Study questions: designing a helical minibinder against a PDZ domain

Target, a PDZ/DHR/GLGF domain protein from Geobacteraceae (possibly one domain of a longer protein): MKISLSLRQEQEAAVQGEVNGRICYDDQKTTLNLLGMTLTEVALDEERSRKLGSTQGVVVLVVDRDGDAYLGGVRNGDLVAEVNSTKITRLQVLRKVLREHDPHEPIFMFLLGGKGWRFVNLSFISSLP
Starting binder, a minibinder of 91 residues: MNEEQKRLIRDLKELVEIAKRGNREEQIKGLEEYLKNNPNALEFVRKRIERLLEKVKKMTQEQFKKSKDAIAIFIIYLVRKARELIKEMNQ

The predicted pose of the binder on its target:
Amino acid sequence: MKISLSLRQEQEAAVQGEVNGRICYDDQKTTLNLLGMTLTEVALDEERSRKLGSTQGVVVLVVDRDGDAYLGGVRNGDLVAEVNSTKITRLQVLRKVLREHDPHEPIFMFLLGGKGWRFVNLSFISSLP
Amino acid sequence: MNEEQKRLIRDLKELVEIAKRGNREEQIKGLEEYLKNNPNALEFVRKRIERLLEKVKKMTQEQFKKSKDAIAIFIIYLVRKARELIKEMNQ
Repeated sequence: MKISLSLRQEQEAAVQGEVNGRICYDDQKTTLNLLGMTLTEVALDEERSRKLGSTQGVVVLVVDRDGDAYLGGVRNGDLVAEVNSTKITRLQVLRKVLREHDPHEPIFMFLLGGKGWRFVNLSFISSLP
Repeated sequence: MNEEQKRLIRDLKELVEIAKRGNREEQIKGLEEYLKNNPNALEFVRKRIERLLEKVKKMTQEQFKKSKDAIAIFIIYLVRKARELIKEMNQ
């Protein structure tokens, strides 16, 4: 899946869907690529908003089957609730956490997927025992 | 390291072994006991153990079982970080 196609679809919907007020244009990049996954901000449905404690979150749009995120257990549609014990509701917060992260240490993630909560560790160097 | 510091490290290693067994209730009990028995644990470690306990309480046994290896790896990271912090304090 090409990210540029998804962005065009969002831009087209935004022009037509300004009435919805769900698309943030201003100063934010709309996606973040990390370890073979593409992350984006979304408005959360009522159930996930209650579970996360926020009306917005960061979700896995797509994950490359050959990438470290997929191998570490990340799947399409996962909501990224926490990274390194920091609550994640915006990509800006996630970018800060990643900037401060020691790349020699695993990234500890708390995810909400179709089967509920789970933790995963992602590493730039696979070392799972 | 003094005896208190040795105990906090030893107790973290026990939490790794508990996580590997894959039983949610055992992990909750272990995390609670860690906090009770190590009231003066390093703030970095204590906060992360508290947050882990909160999240494990949200999970079912089946969800926990799928996460047990990730949790063990995280606690192993806490062991390494605790030793690093103790070494810095002793400089």

PDZ domains commonly recognise short peptide segments of partner proteins, often at the very end of the chain. The target surface used here combines strands and loops. Its strands supply Glu82, Phe108, Phe110, Trp117, Arg118, Phe119 and Asn121; its loops supply Asn84, Ser85, Lys87, Glu105, Pro106, Lys115 and Gly116; and Lys51 comes from a helix. So the site offers an aromatic patch with acidic and basic residues around it.

The starting binder meets this surface with its helices 3 and 4 and the loop between them. In helix 3, the binder's Leu52 lies against the target's Phe119, and Lys55 forms a salt bridge with Glu82. In the loop, Met59 touches Trp117 and Phe119. In helix 4, Ser67 and Ala70 meet Phe119, Phe74 meets Phe108, and Tyr77 and Arg80 reach Glu105.

All structures here are computed, and each outcome reflects how a structure prediction model rates the variant's interface; nothing has been measured, and whether any design binds is unknown. Every round starts from the best design so far and is compared with it. Try to guess each outcome before reading on.

Round 1. In the binder's helices 3 and 4, what do Lys58→Pro and Ala70→Glu do together?

Prediction: the pair is predicted to be strongly deleterious, and the starting design stays the best so far. Before the change, Lys58 lies against the target's Trp117, while Ala70 touches Phe119 and Val120 and its backbone hydrogen-bonds to Asn121. Afterwards the model no longer places the binder with confidence, so no new contacts can be read. A likely reason is that proline disrupts helices and a charged Glu sits poorly against nonpolar neighbours, but the round cannot say which mutation does the harm.

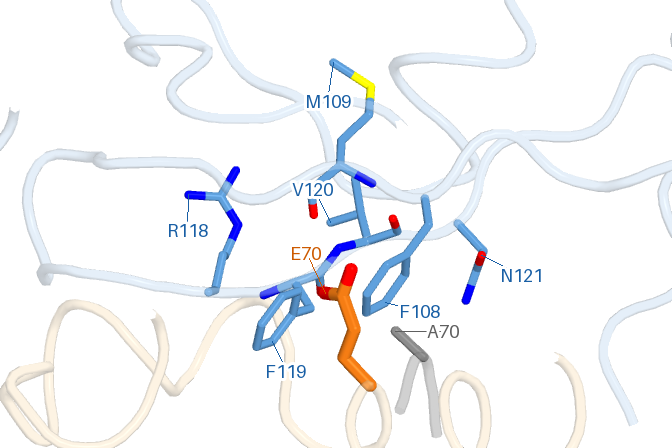
Close-up of Ala70→Glu laid onto the earlier design's pose, old side chain gray and new one orange, with target residues in blue including Phe119, Val120 and Asn121. Throughout, dashed lines are the polar contacts of just the one model drawn; the description keeps to bonds found in a majority of the models.

Round 2. What does Leu52→Glu do, alone, in helix 3 of the binder?

Prediction: this single mutation is predicted to be strongly deleterious, and it is not kept. Leu52 rests on the target's Phe119, and with Glu in its place the model finds no dependable arrangement of the two proteins. Since nothing else changes, the loss belongs to this mutation. The probable cause is a negative charge put where a nonpolar side chain meets an aromatic ring.

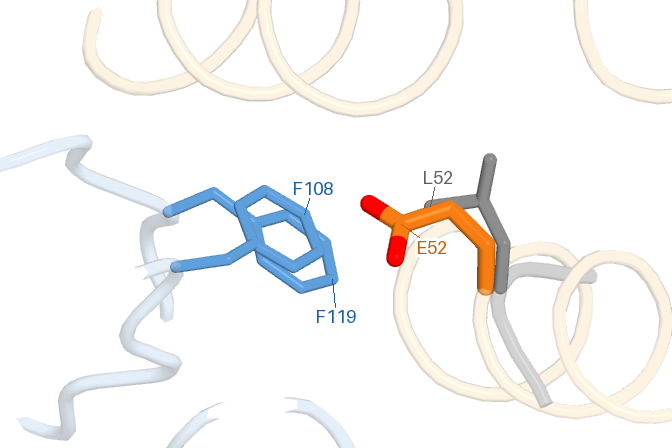
Close-up of Leu52→Glu laid onto the earlier design's pose, with the target's Phe108 and Phe119.

Round 3. Two positions in helix 4 change: Ile71→Ser and Tyr77→Phe. How does the binder fare?

Prediction: the combination is predicted to be strongly deleterious, so both mutations are dropped. Ile71 touches the target's Phe119, and Tyr77 lies against Glu105; with both replaced, the predicted complex loses its confident placement. Serine offers Phe119 much less nonpolar surface than isoleucine does, which may be part of the answer. Phe keeps the ring of Tyr but loses its hydroxyl, and the share of each mutation stays unknown.

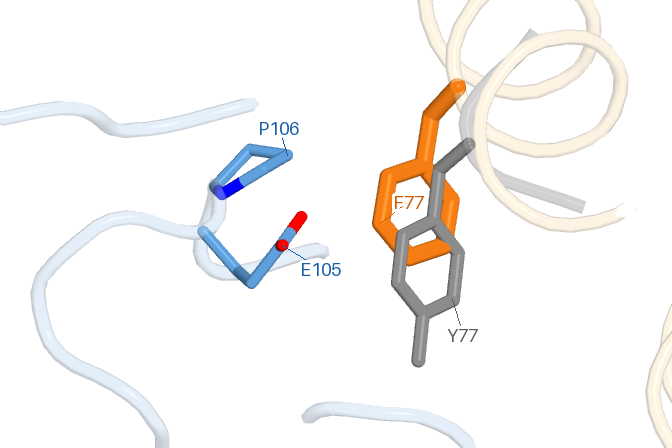
Close-up of Tyr77→Phe, with the target's Glu105 and Pro106.

Round 4. What follows from Lys55→Trp in helix 3 combined with Ser67→Ile in helix 4?

Prediction: together they are predicted to be strongly deleterious, and the best design so far is unchanged. Lys55 touches the target's Phe110 and Phe119 and pairs its charge with Glu82. Ser67 also touches Phe119, and its side chain hydrogen-bonds to that residue's backbone. None of this can be traced in the variant, whose pose is uncertain. Both new side chains are bulkier than the old ones, so crowding is a reasonable suspicion, though the two effects are not separated.

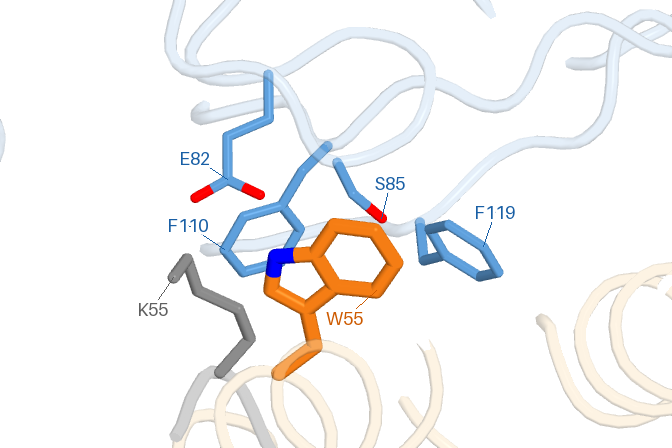
Close-up of Lys55→Trp, with the target's Glu82, Ser85, Phe110 and Phe119.

Round 5. Tyr77, in helix 4 of the binder, is changed by itself: Tyr77→His. Is this a help or a hindrance?

Prediction: the mutation is predicted to be beneficial, and His77 is carried forward in a new best design. Tyr77 lies against the target's Glu105; His77 hydrogen-bonds to Glu105 and also touches Pro106. The added polar link to an acidic residue may account for the gain.

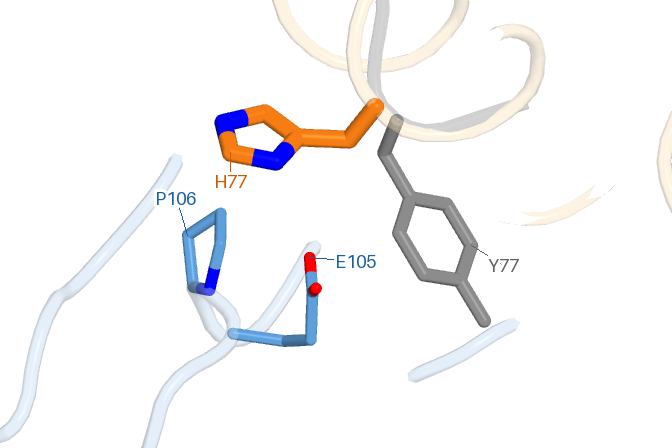
Close-up of Tyr77→His, with the target's Glu105 and Pro106.

Round 6. With His77 in place, what do Gln63→Glu and Phe74→Gln, both in helix 4, do?

Prediction: the pair is predicted to be beneficial, and both mutations are carried forward. Gln63 touches only the target's Gly116, whereas Glu63 touches Gly116 and Trp117 and its side chain hydrogen-bonds to the backbone of Trp117. Phe74 touches Phe108; Gln74 touches Phe108 and Phe119 and hydrogen-bonds to Asn121. Elsewhere, His77 gains contact with Phe108, Leu52 loses its contact with that residue, and the binder's Lys66 no longer sits close to the like-charged Lys115. An acidic side chain may suit the neighbourhood of basic Lys115, but the gain cannot be divided between the two mutations.

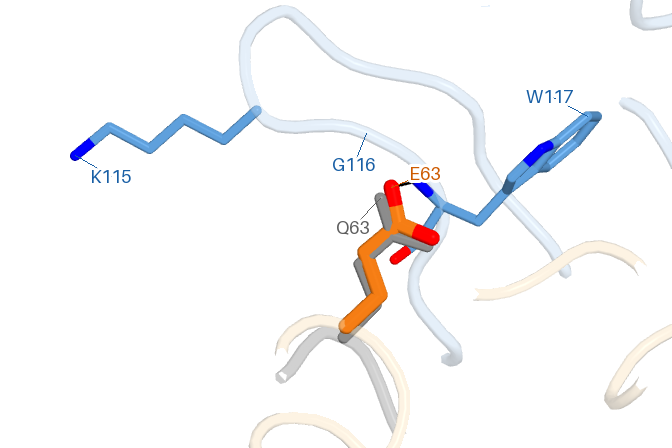
Close-up of Gln63→Glu, with the target's Lys115, Gly116 and Trp117.

Round 7. The same two positions change again, this time to nonpolar residues: Glu63→Val and Gln74→Leu. What happens?

Prediction: this pair is predicted to be strongly deleterious, so Glu63 and Gln74 stay. The contacts of Glu63 with the target's Gly116 and Trp117, and of Gln74 with Phe108, Phe119 and Asn121, give way to a complex the model cannot place reliably. Valine removes the negative charge at position 63, which may matter, yet the loss could also come from Leu74 or from both.

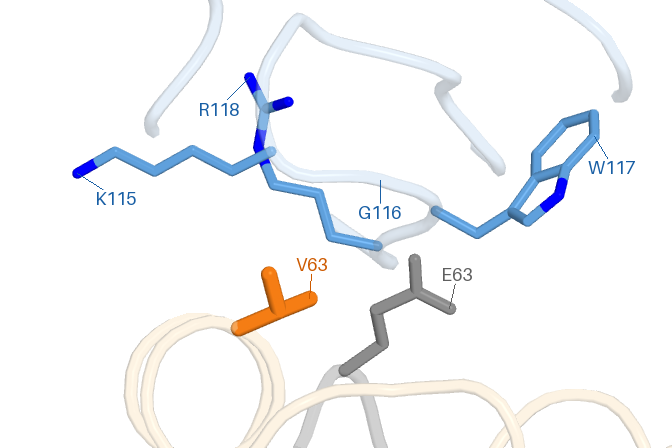
Close-up of Glu63→Val, with the target's Lys115, Gly116, Trp117 and Arg118.

Round 8. How does the binder respond to Arg51→Ala in helix 3 plus Met59→Gln in the loop?

Prediction: the two are predicted to be strongly deleterious, and neither is kept. In the best design so far, Arg51 forms a salt bridge with the target's Glu82 and touches Ser85 and Lys87, although Lys87 carries the same charge. Met59 touches Phe110, Trp117 and Phe119. The variant has no trustworthy pose to compare. Alanine gives up the charge facing Glu82 and glutamine brings a polar group to an aromatic patch; either could be responsible.

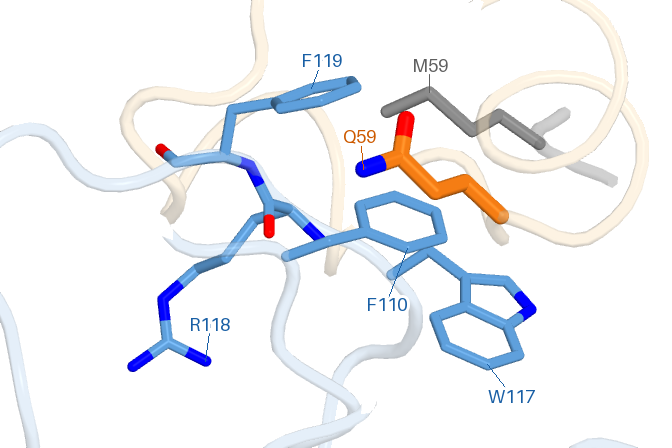
Close-up of Met59→Gln laid onto the earlier design's pose, with the target's Phe110, Trp117, Arg118 and Phe119.

Round 9. Position 52 in helix 3 returns, now with a close relative of leucine: Leu52→Ile. Does the shape of the side chain matter?

Prediction: the mutation is predicted to be neutral, and Leu52 is retained. Leu52 touches the target's Phe119, while Ile52 keeps no steady contact with the target at all. The contacts therefore do not explain why so little changes. What can be said is that Ile, like Leu, is nonpolar and adds no charge, unlike the Glu tried here earlier.

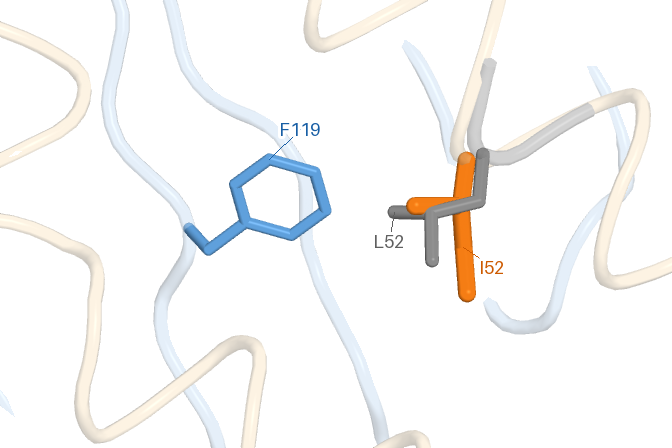
Close-up of Leu52→Ile, with the target's Phe119.

Round 10. What is the effect of Met59→Gln in the loop together with Gln74→Lys in helix 4?

Prediction: the combination is predicted to be strongly deleterious, and the best design so far stands. Met59 loses its readable contacts with the target's Phe110, Trp117 and Phe119, as does Gln74 with Phe108, Phe119 and Asn121, because the model is unsure where the binder sits. Met59→Gln has now appeared in two failing pairs, which fits the idea that a polar side chain suits this aromatic patch poorly. Still, it has never been tested alone, and Lys74 may contribute.

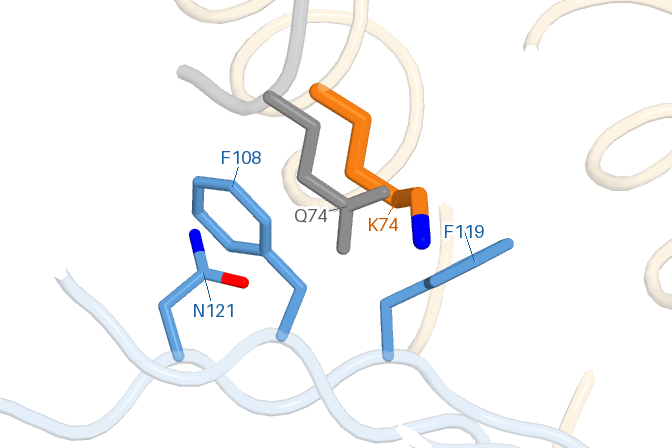
Close-up of Gln74→Lys laid onto the earlier design's pose, with the target's Phe108, Phe119 and Asn121.

Round 11. In the loop, what does Met59→Leu do on its own?

Prediction: the mutation is predicted to be neutral, and Met59 remains. Leu59 touches the same three target residues as Met59 did: Phe110, Trp117 and Phe119. The binder's Lys58 also gains contact with Phe110 and a hydrogen bond from its side chain to the backbone of the target's Lys51, with no clear benefit. One nonpolar side chain seems to do the work of the other.

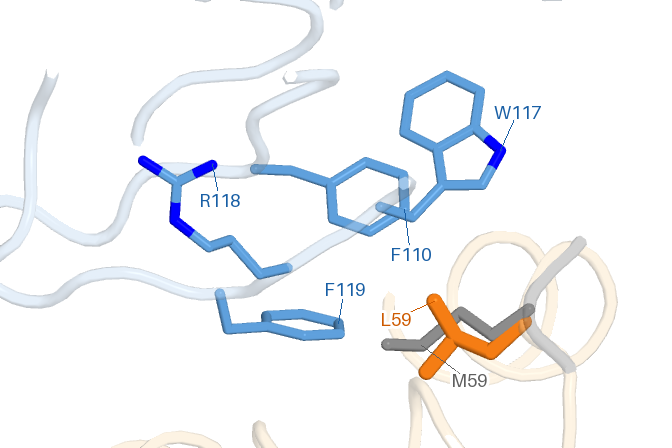
Close-up of Met59→Leu, with the target's Phe110, Trp117, Arg118 and Phe119.

Round 12. Helix 4 receives Ala70→Lys and His77→Tyr. Where does that leave the binder?

Prediction: the pair is predicted to be strongly deleterious, and both mutations are rejected. Ala70 touches the target's Phe119 and its backbone hydrogen-bonds to Asn121; His77 hydrogen-bonds to Glu105 and touches Pro106 and Phe108. No confident placement survives. A charged side chain beside Phe119 is a plausible cause, since Glu at position 70 also belonged to a failing pair, but this round does not isolate it.

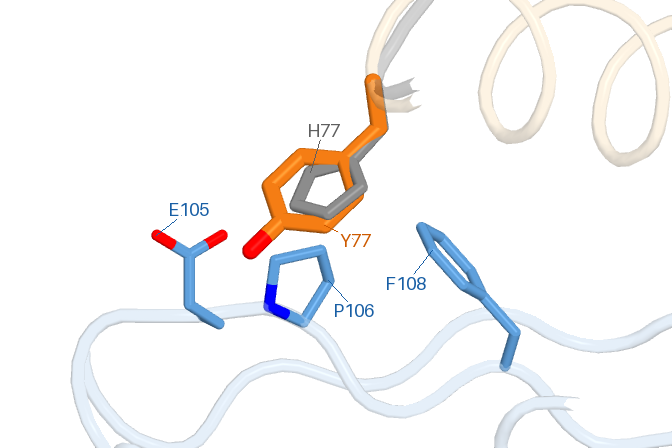
Close-up of His77→Tyr laid onto the earlier design's pose, with the target's Glu105, Pro106 and Phe108.

Round 13. His77→Tyr is tried again, now with Lys55→Asn in helix 3. What is the result?

Prediction: this pair is predicted to be beneficial, and Asn55 and Tyr77 are carried forward. Lys55 has a salt bridge with the target's Glu82; Asn55 replaces it with a hydrogen bond and still touches Phe110 and Phe119. Tyr77 gives up the hydrogen bond of His77 but touches Glu105, Pro106 and Phe108. The binder's Arg48 gains contact with Asn84, while Gln74 loses Phe119 and Asn121. The broader aromatic side chain at position 77 may help, though the credit cannot be split. His77→Tyr is evidently tolerable in this setting, which shifts suspicion for the previous round towards Lys70.

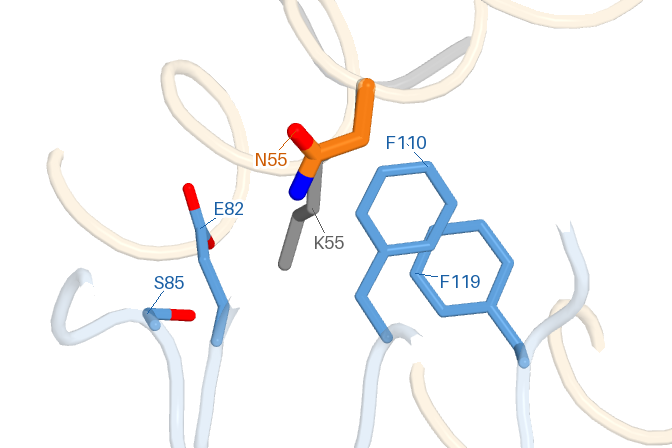
Close-up of Lys55→Asn, with the target's Glu82, Ser85, Phe110 and Phe119.

Round 14. Two conservative swaps in helix 4: what do Ile73→Leu and Lys81→Arg achieve?

Prediction: they are predicted to be neutral as a pair, and neither is adopted. Ile73 only grazes the target's Phe108 and Asn121, and Leu73 only grazes Asn121. Lys81 forms a salt bridge with Glu105, and Arg81 forms salt bridges with both Asp102 and Glu105. Each swap preserves the character of the side chain, which may be why the balance hardly moves.

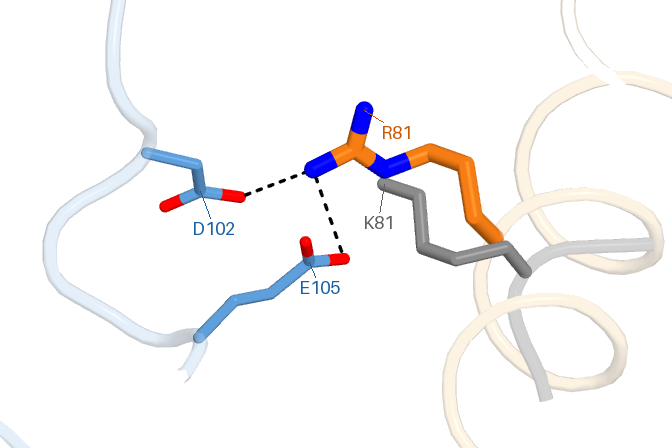
Close-up of Lys81→Arg, with the target's Asp102 and Glu105.

Round 15. What comes of Asn55→Ala in helix 3 with Gln74→Phe in helix 4?

Prediction: the pair is predicted to be neutral, so Asn55 and Gln74 stay. Ala55 loses the hydrogen bond to the target's Glu82 and the contact with Phe119, keeping only Phe110. Phe74 touches Phe108 and Phe119, where Gln74 touched only Phe108. Around them, Arg48 and Leu52 lose contacts with Asn84 and Phe119, while Lys58 and Ala70 gain some. Gains and losses may offset each other, which would hide any effect of either mutation alone.

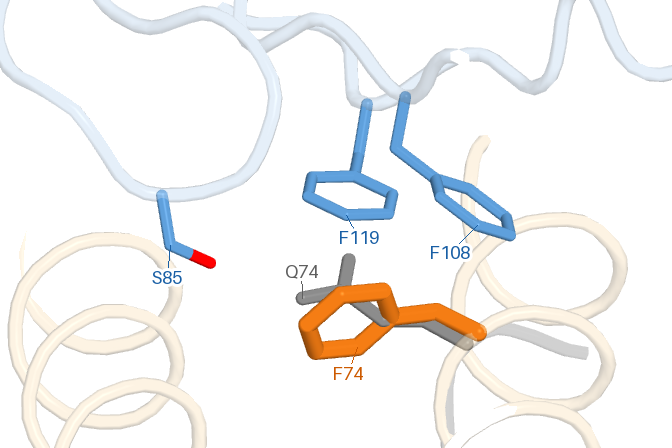
Close-up of Gln74→Phe, with the target's Ser85, Phe108 and Phe119.

Round 16. Near the start of the contact surface in helix 3, what does reversing a charge with Arg48→Asp do?

Prediction: the mutation is predicted to be neutral, and Arg48 is kept. Arg48 touches the target's Asn84; Asp48 instead hydrogen-bonds to Ser85, and Arg51 gains packing contact with Glu82. One modest polar contact seems to replace another, so the charge at this position appears to matter little.

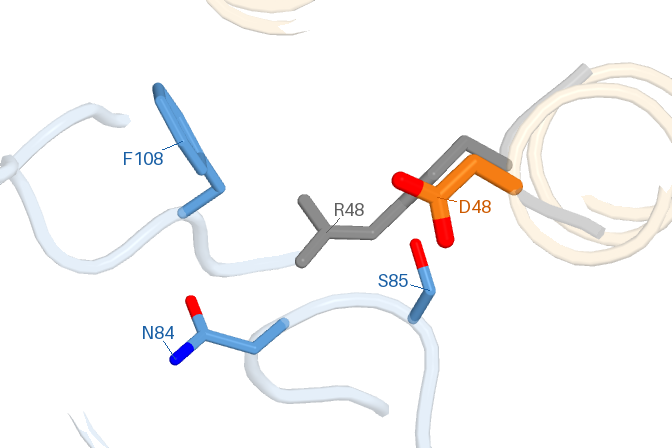
Close-up of Arg48→Asp, with the target's Asn84, Ser85 and Phe108.

Round 17. Finally, two helix 4 side chains are trimmed: Glu63→Asp and Ser67→Ala. What does the binder lose?

Prediction: very little, as the pair is predicted to be neutral; the best design so far stands. Asp63 still touches the target's Gly116 and Trp117 but lacks the hydrogen bond to the backbone of Trp117. Ala67 loses the hydrogen bond to the backbone of Phe119 and only skims that residue. Arg51 gains contact with Glu82, and Gln74 with Phe119, which may compensate. Asp63 also keeps the negative charge.

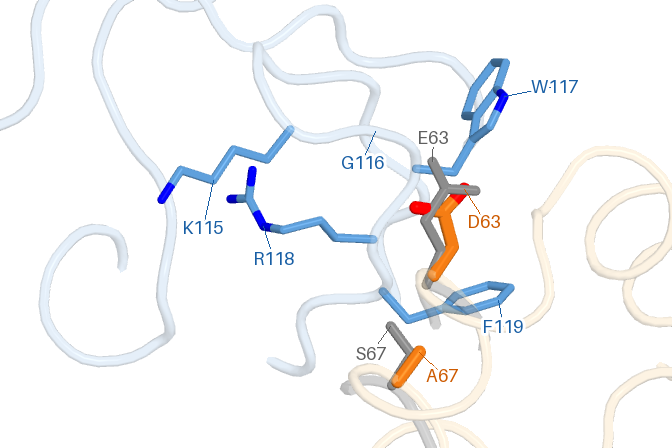
Close-up of Glu63→Asp and Ser67→Ala, with the target's Lys115, Gly116, Trp117, Arg118 and Phe119.

The overall best is the design from round 13. It differs from the start by Lys55→Asn, Gln63→Glu and Phe74→Gln, with position 77 back to Tyr, and its interface is predicted to be far better than the starting one.

Final binder: MNEEQKRLIRDLKELVEIAKRGNREEQIKGLEEYLKNNPNALEFVRKRIERLLENVKKMTQEEFKKSKDAIAIQIIYLVRKARELIKEMNQ

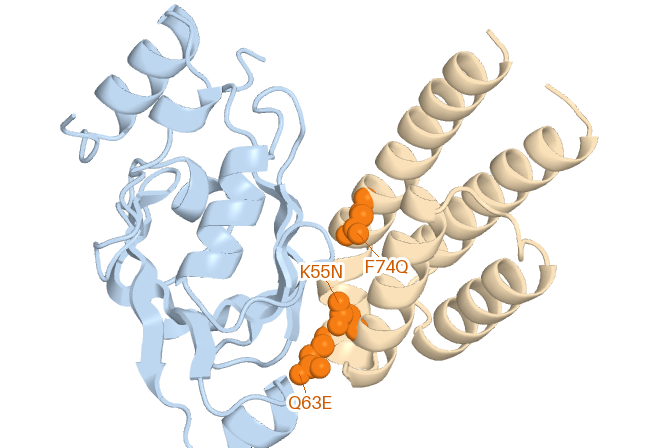
The whole final complex, with the target in pale blue, the binder in pale orange, and the side chains that differ from the start as orange spheres.

What does this target want from a binder? The predictions favor nonpolar side chains against its aromatic patch. At position 52, Leu or Ile serves and Glu does not, the clearest lesson here because each was tested alone. At position 59, Met and Leu are equivalent, while Gln appears only in failing pairs. Ile71 is best left nonpolar, and Ala70 small and uncharged, though those warnings also rest on pairs.

Around the patch, the predictions favor matching the target's charges. An acid at position 63, Glu or Asp, suits the stretch from Lys115 to Trp117. Arg80 with Lys81 or Arg81 answers Glu105, and Arg51 answers Glu82. At position 77, His or Tyr works beside Glu105 and Pro106. Asn55 fits near Glu82, but Ala is tolerated in a pair, so that hydrogen bond may not be essential. Position 74 accepts Gln or Phe; Leu and Lys there come only from failing pairs.

Things to avoid are charges pressed against Phe119, proline within helix 3, and bulky replacements at positions 55 and 67, with the reminder that only the charge at position 52 was judged alone.